Scientist: The target is a Dabb family protein from bacteria, and the sequence may be only one domain of it. The binder is an 80-residue minibinder.
Target sequence: MFIHNVYFWLAIGLDNEAIVAFEEGLESLCQSPPVKSGYYGTPADTHRDVVVNNYSYGMVLIFDDKAGQDAYQVGEVHQCFVAQHMSKWERVVVYDIQTQ
Starting binder: HNHSEELRALFERLAASEKKRARLRSILANFEILEERYFGEHGPGEEDLSAADPLFAGMTKEVFSATKDFGRRLLEEAEQ

Modelled complex:
Amino acid sequence: MFIHNVYFWLAIGLDNEAIVAFEEGLESLCQSPPVKSGYYGTPADTHRDVVVNNYSYGMVLIFDDKAGQDAYQVGEVHQCFVAQHMSKWERVVVYDIQTQ
Amino acid sequence: HNHSEELRALFERLAASEKKRARLRSILANFEILEERYFGEHGPGEEDLSAADPLFAGMTKEVFSATKDFGRRLLEEAEQ
Repeated sequence: MFIHNVYFWLAIGLDNEAIVAFEEGLESLCQSPPVKSGYYGTPADTHRDVVVNNYSYGMVLIFDDKAGQDAYQVGEVHQCFVAQHMSKWERVVVYDIQTQ
Repeated sequence: HNHSEELRALFERLAASEKKRARLRSILANFEILEERYFGEHGPGEEDLSAADPLFAGMTKEVFSATKDFGRRLLEEAEQ
């Protein structure tokens, strides 16, 4: 499998409408082809030195393989998401996992 | 070397659908923010925009502004 992990740090001062639209965008990504399973949420209440918990939203998208991720990247839902929401985050970090 | 044609095609598809015009309007609002952020008086310019996401790779100020204006005209025509 190919697992696409994305963590967003949103800009300070976004109003509630902007945040709701961003969450709806994440949900659309999670449900978009060829995503097999997608989940998003906020930092869990866990605290150790190795835990990064200062991000705003995390998203996990599971694909059958890298070709699925490549198709997602150029897909309309993803391009709309970037075109609509990129100004809202000041930082994004991606961890892509190829399972053994 | 840039995705202006793909973005224009996306804008055409969104403008053609009454249900999707609100999304095009939201995208154009985001483009206004990005234009000021990257190409405004103190903006870091094309290289930083290209680094931010592959969707904007290779977009000069002129190409970015023209792409945005194309989308704005589509929306205006569809709403009249």
Structures and outcomes alike are computed here: every effect on binding comes from a model's score of the interface, and none has been measured. The first round is L10I/A52V. What happens?

Colleague: The modelled interface deteriorates, so the start remains the running best. Binder Leu10, on helix 1, lies against target Glu76 and Cys80, and Ile10 does the same. Ala52, on helix 3, touches target Met86, as does Val52. The recorded loss is elsewhere: binder Arg23 no longer rests on Cys80. Both new side chains branch close to the backbone, which may fit less neatly, but the contacts don't settle it.

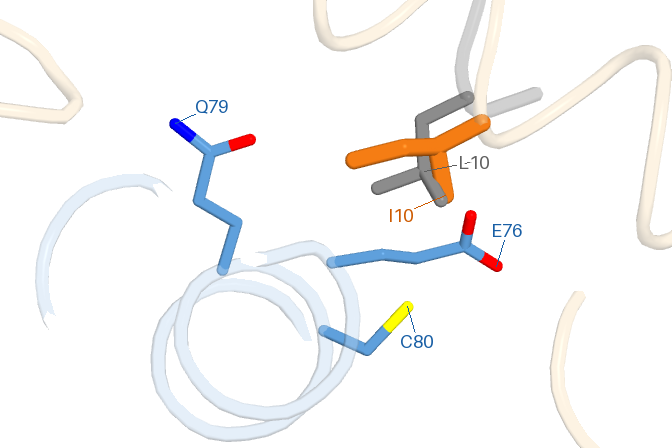
L10I in close-up, with the old side chain in gray, the new one in orange and target Glu76, Gln79 and Cys80 in blue. Throughout, dashed lines are the polar contacts of just the one model drawn; only those that persist from model to model count as bonds in the text.

Scientist: Next is R13V/F56Y, again on the start.

Colleague: This pair is predicted to weaken binding severely, and it is not kept. Arg13, on helix 1, forms a salt bridge with target Glu76, while Phe56, in the loop after helix 3, sits against Met86. With both edits the model finds no placement it trusts, so no new contacts can be read. Valine has no charge to offer Glu76, a likely part of the problem, but the round can't divide the blame.

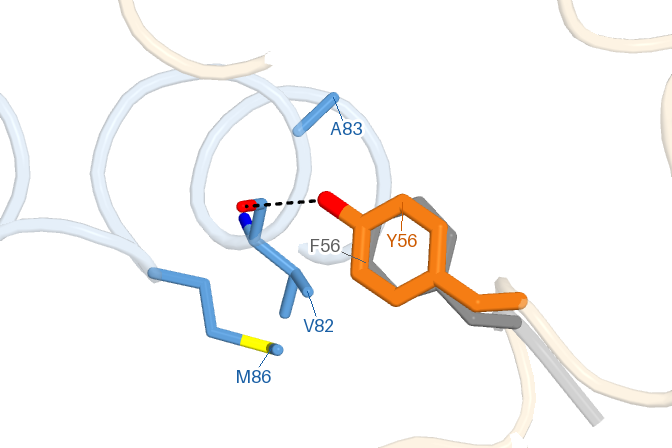
F56Y in close-up, with target Val82, Ala83 and Met86.

Scientist: What about F56Y alone?

Colleague: It is inferior by the score, though by less than the pair, and the start stands. Phe56 loses its dependable contact with Met86 because the complex again has no trustworthy placement. Tyrosine adds a polar hydroxyl to the ring, which may sit poorly beside a greasy methionine. The larger drop for the pair suggests, without proving, that losing Arg13 also costs something.

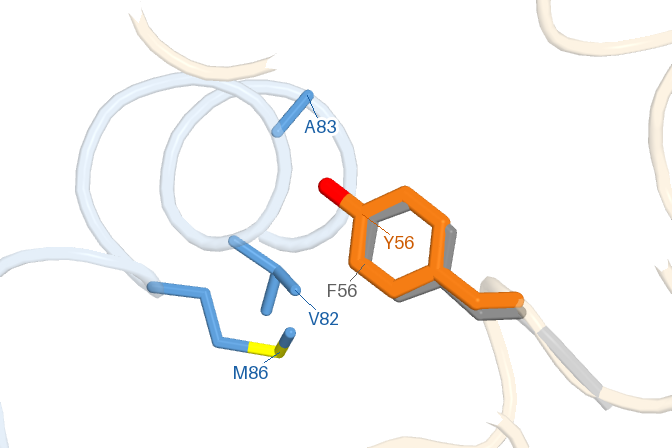
F56Y as a single edit, shown with target Val82, Ala83 and Met86.

Scientist: Now N30S/D53I.

Colleague: Predicted affinity is much lower, and the edits are dropped. Asn30, in the middle of helix 2, hydrogen-bonds through its side chain to the backbone of target Ala83 and Ser87, bonds to Ser87 as well, and lies against Ala83 and Gln84. Asp53, in the loop, touches Val82. None of this can be read reliably in the variant. Isoleucine swaps a charged side chain for a bulky greasy one, a plausible source of trouble, but the two edits can't be separated here.

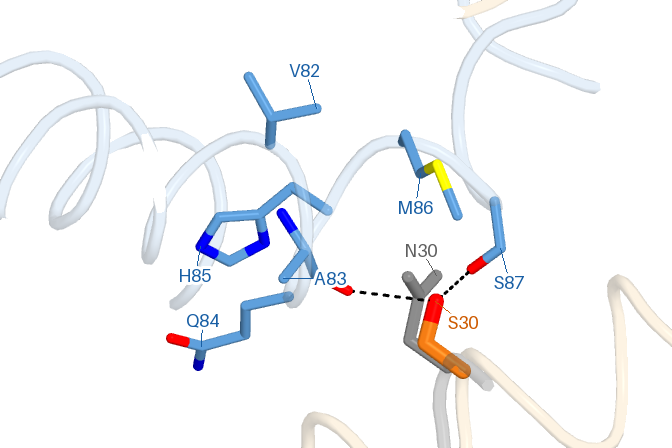
N30S in close-up, with target Val82, Ala83, Gln84, His85, Met86 and Ser87.

Scientist: R37Q comes next, a single edit.

Colleague: It is expected to hurt badly, so Arg37 stays. That residue, near the end of helix 2, hydrogen-bonds through its side chain to the backbone of target Ser87 and rests against the same residue. With Gln37 the model no longer commits to a placement. Glutamine is still polar but has lost the positive charge and some length, and either may matter.

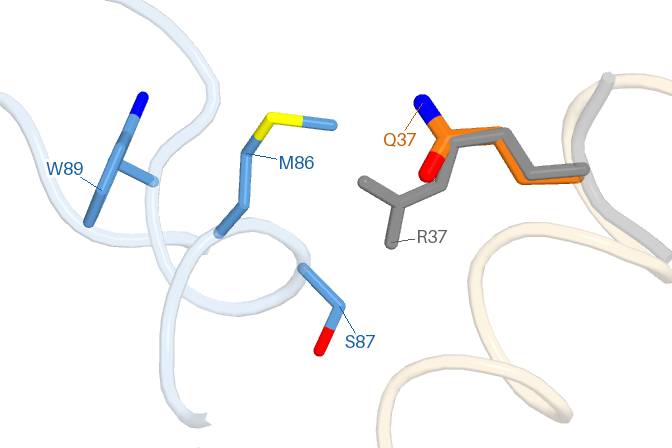
R37Q laid onto the earlier design's pose, with target Met86, Ser87 and Trp89.

Scientist: And R37F/L49F?

Colleague: The modelled interface deteriorates sharply, leaving the start in place. Arg37's bond and contact at Ser87 can't be recovered with Phe37, which has neither charge nor hydrogen-bonding groups on its side chain. Leu49, on helix 3, only grazes Met86 to begin with, and Phe49 gains no reliable contact. The loss at position 37 looks like the likelier cause, though both edits are present.

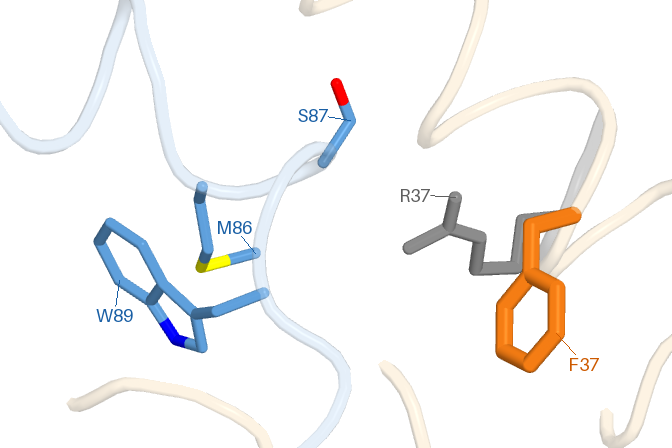
R37F laid onto the earlier design's pose, near target Met86, Ser87 and Trp89.

Scientist: R23Y, still on the start?

Colleague: By the score it is far inferior, and it goes no further. Arg23, on helix 2, lies along target Cys80. Tyr23 has no placement the model will vouch for. The rigid aromatic ring may be awkward to fit here, but with no readable contacts that is only a guess.

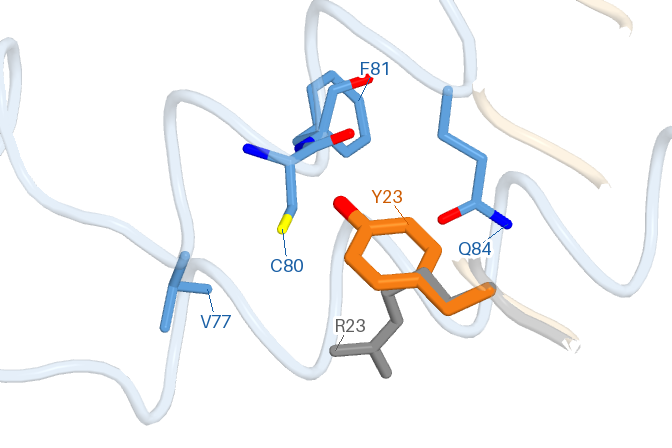
R23Y laid onto the earlier design's pose, with target Val77, Cys80, Phe81 and Gln84.

Scientist: Then R37Y/L49V.

Colleague: Predicted binding is much weaker, and neither edit is carried forward. Arg37 again gives up its hold on Ser87, and Leu49's faint touch on Met86 is not replaced by anything dependable. Tyrosine can hydrogen-bond, but it isn't positively charged. That fits the idea that charge matters at 37, with the caveat that position 49 changes too.

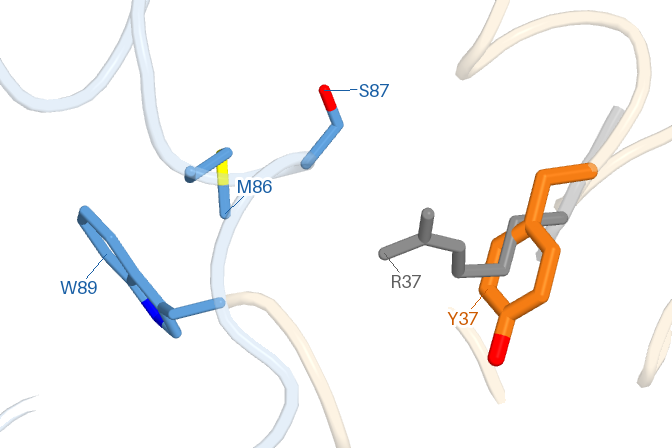
R37Y in close-up, with target Met86, Ser87 and Trp89.

Scientist: What does I33P/L34F do?

Colleague: It is expected to hurt, and the start holds. Ile33 sits against Ser87, and Pro33 scarcely reaches it. Phe34 keeps Leu34's contacts with Met86 and Ser87. Around them the interface rearranges: Lys20 gains a salt bridge with target Glu76, Leu10 reaches Gln79 and Ile27 reaches Cys80, but Asn30 loses its bonds to the target backbone and Ser26 its packing against Gln84. Proline disrupts helices, so a disturbed helix 2 is a reasonable suspicion.

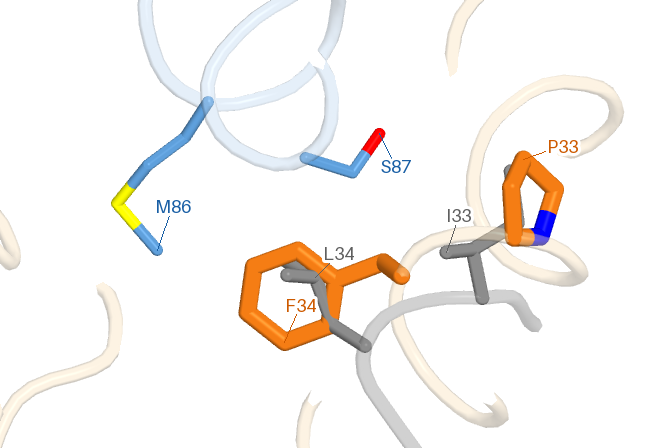
I33P and L34F in close-up, with target Met86 and Ser87.

Scientist: L10M/L34F is next.

Colleague: Predicted affinity falls a long way, and the pair is rejected. Leu10's contacts with Glu76 and Cys80 and Leu34's with Met86 and Ser87 are all lost to an uncertain model. Methionine is greasy like leucine but more flexible, and phenylalanine is bulkier. Either could upset the fit, and nothing here says which does.

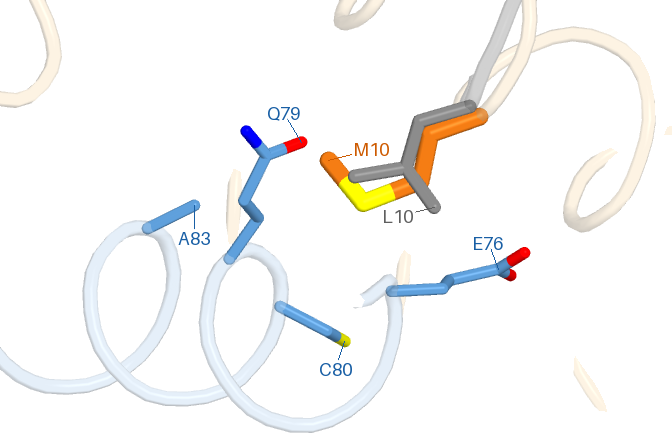
L10M in close-up, with target Glu76, Gln79, Cys80 and Ala83.

Scientist: And R37K?

Colleague: The score hardly moves, so the edit isn't adopted. Arg37's bond to the Ser87 backbone disappears, and Lys37 makes only a marginal approach to target Trp89. Yet the complex stays well placed, unlike in the rounds with Gln, Phe or Tyr at this position. Lysine retains the positive charge, which may be what counts, although no acidic partner shows up in the contacts.

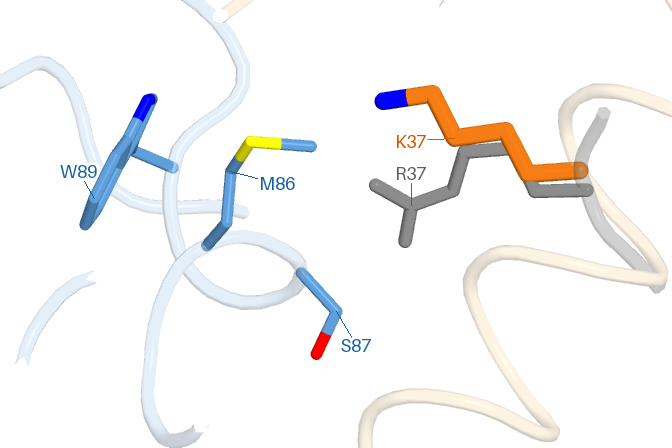
R37K in close-up, with target Met86, Ser87 and Trp89.

Scientist: Try N30G/L34Q.

Colleague: The modelled interface is worse, and the start remains the running best. Glycine has no side chain to replace Asn30's hydrogen bonds to the target, and glutamine puts a polar group where Leu34 sits against Met86 and Ser87. No contact at either position survives with confidence. Both changes look unfavorable on paper, but their shares are unknown.

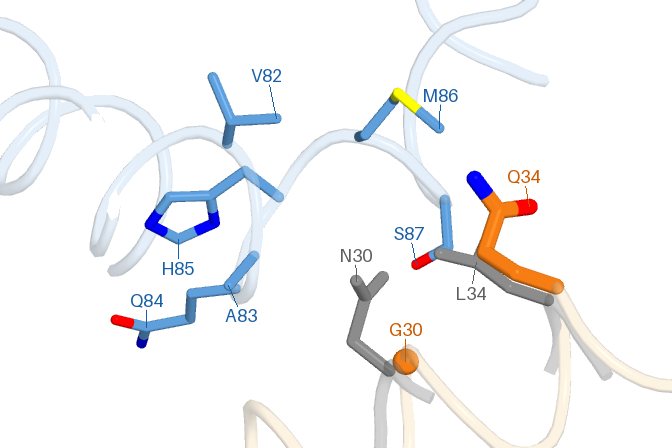
N30G and L34Q in close-up, with target Val82, Ala83, Gln84, His85, Met86 and Ser87.

Scientist: Position 23 again, this time R23L.

Colleague: This one is predicted to strengthen binding, and it becomes the new running best. Arg23's contact with Cys80 gives way to Leu23 resting against Gln84. Both Leu and Tyr remove the charge, so its loss can't explain the gain. A compact, flexible, greasy side chain may simply fit better here than a ring.

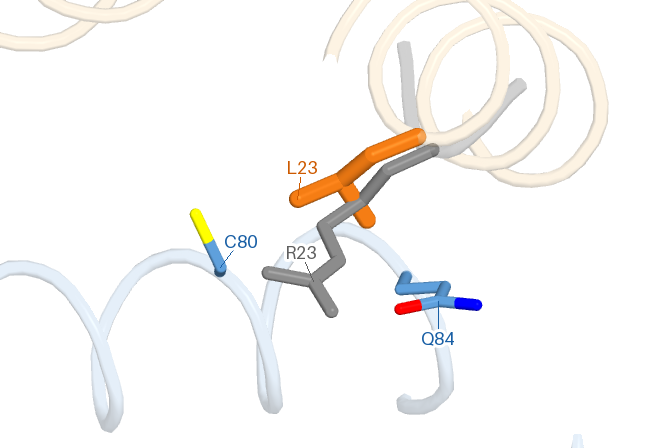
R23L in close-up, with target Cys80 and Gln84.

Scientist: With Leu23 in place, what about L34N/D53S?

Colleague: It is greatly inferior by the score, so the R23L design stands. Leu34's packing against Met86 and Ser87 and Asp53's against Val82 both vanish from any reliable model. Asparagine is smaller and polar, a poor likely match for Met86. Serine also removes the charge at 53, so the blame stays shared.

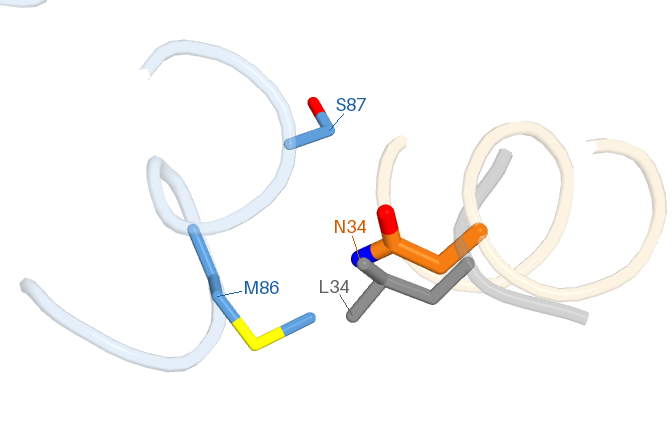
L34N in close-up, with target Met86 and Ser87.

Scientist: N30S returns, now as N30S/E47A.

Colleague: The modelled interface improves, and both edits join Leu23 in the running best. Ser30 keeps its bond to Ser87 and its side-chain bond to the backbone of Ala83, trades the one to the Ser87 backbone for one to Gln84's, and still lies against Gln84. A small hydroxyl seems enough to serve this polar patch. Position 47, on helix 3, has no steady target contact before or after, so the credit can't be assigned.

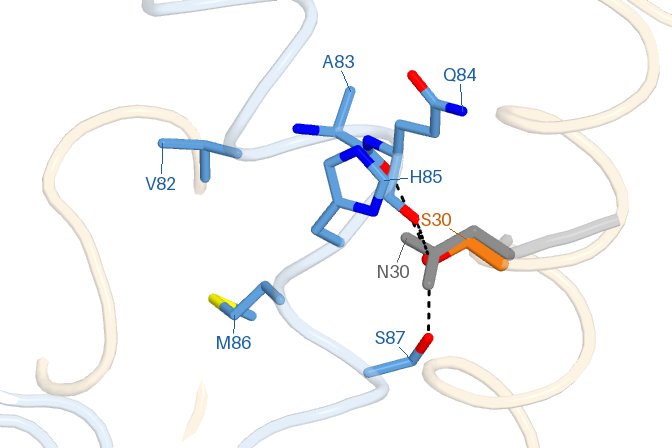
N30S in close-up, with target Val82, Ala83, Gln84, His85, Met86 and Ser87.

Scientist: Does F56Y behave differently on this design?

Colleague: It comes out level this time, and Phe56 is retained. Tyr56 rests against Met86 just as Phe56 does, while binder Phe31 loses its contact with Ala83. The ring is common to both residues, which may be why the swap is tolerated. The same edit hurts on the start, so its effect depends on the surrounding design.

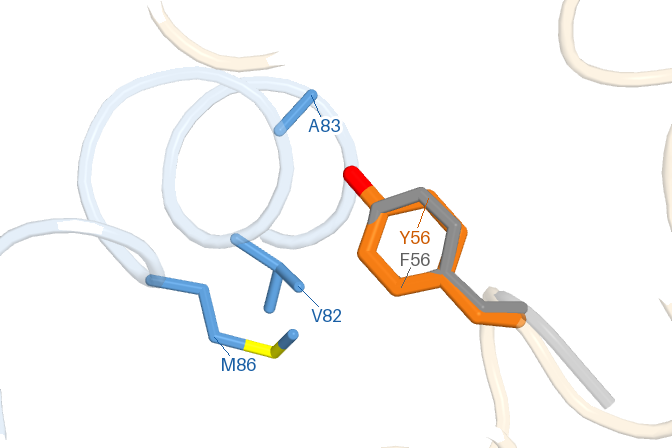
F56Y on the newer design, with target Val82, Ala83 and Met86.

Scientist: L34W, on its own?

Colleague: It is expected to hurt a great deal, and Leu34 stays. The contacts with Met86 and Ser87 are gone, with no trusted placement in their stead. Tryptophan is greasy but much larger than leucine, so crowding is the natural suspect.

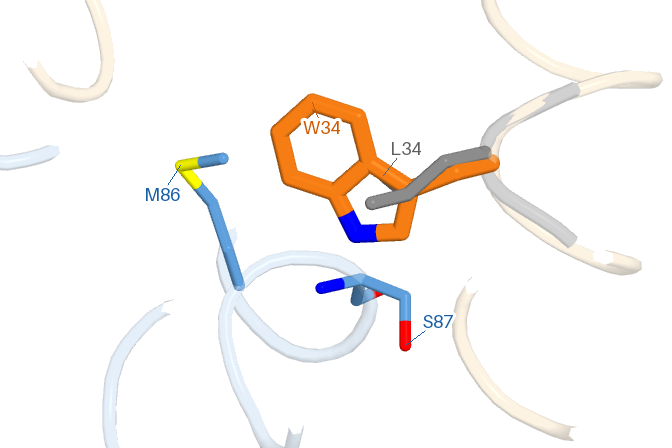
L34W in close-up, with target Met86 and Ser87.

Scientist: And H3Q/E12A?

Colleague: Predicted affinity is higher, so both edits are carried forward. Neither position, both on helix 1, steadily touches the target before or after. The one recorded gain is nearby, where binder Leu14 now meets Cys80. That hardly explains the improvement, and the edits can't be told apart.

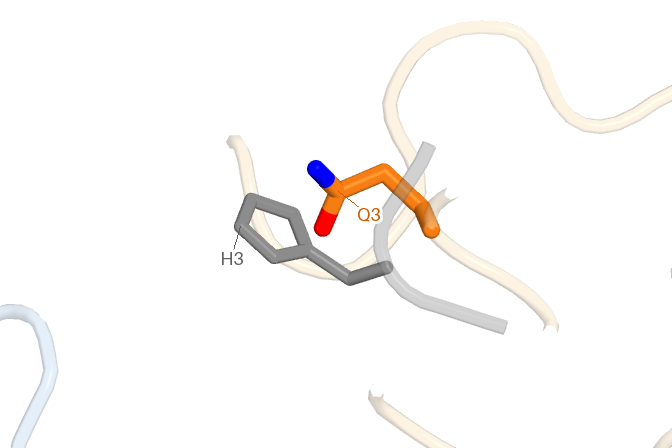
H3Q in close-up, with no target residue near enough to be drawn.

Scientist: Which design is best overall, then?

Colleague: The last one, carrying H3Q, E12A, R23L, N30S and E47A. It is predicted to be far better than the start.
Final binder: HNQSEELRALFARLAASEKKRALLRSILASFEILEERYFGEHGPGEADLSAADPLFAGMTKEVFSATKDFGRRLLEEAEQ

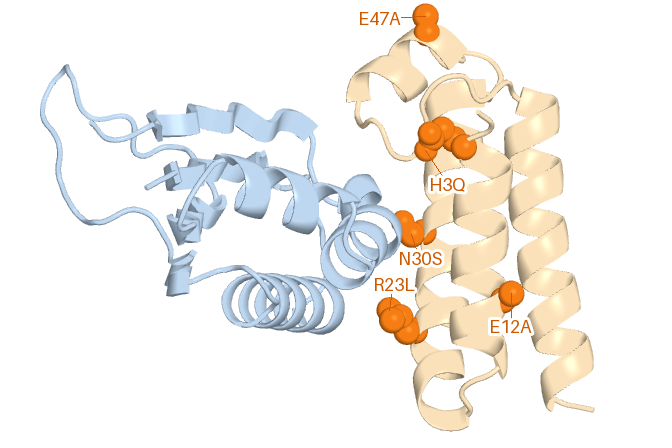
The whole final complex, with the target in pale blue, the binder in pale orange and the side chains that differ from the start as orange spheres.

Scientist: So what does this target want from a binder?

Colleague: The predictions favor laying helix 2 along the target's helical stretch from Glu76 to Ser87, with helix 1 and the loop after helix 3 on either side.

Position 34 wants leucine against Met86 and Ser87. Trp alone fares far worse, and every round with Phe, Gln or Asn there also loses, though with a partner edit. Position 23 favors leucine over arginine, and tyrosine is one to avoid. Position 37 wants a positive charge: Lys matches Arg, Gln alone fails, and Phe and Tyr fail in pairs.

Position 30 suits a small polar side chain that can bond to the target's backbone. Serine does this in the best design, although it arrives with E47A and loses alongside D53I. Glycine there is doubtful. At 56 an aromatic ring belongs against Met86, with Phe the safer choice.

Keep Leu10 near Cys80 and Arg13 paired with Glu76, though the evidence for both comes only from paired edits. Proline at 33 is best avoided, with the same caution. Ser26, Ile27 and Leu55 also line the modelled interface, but no round tests them.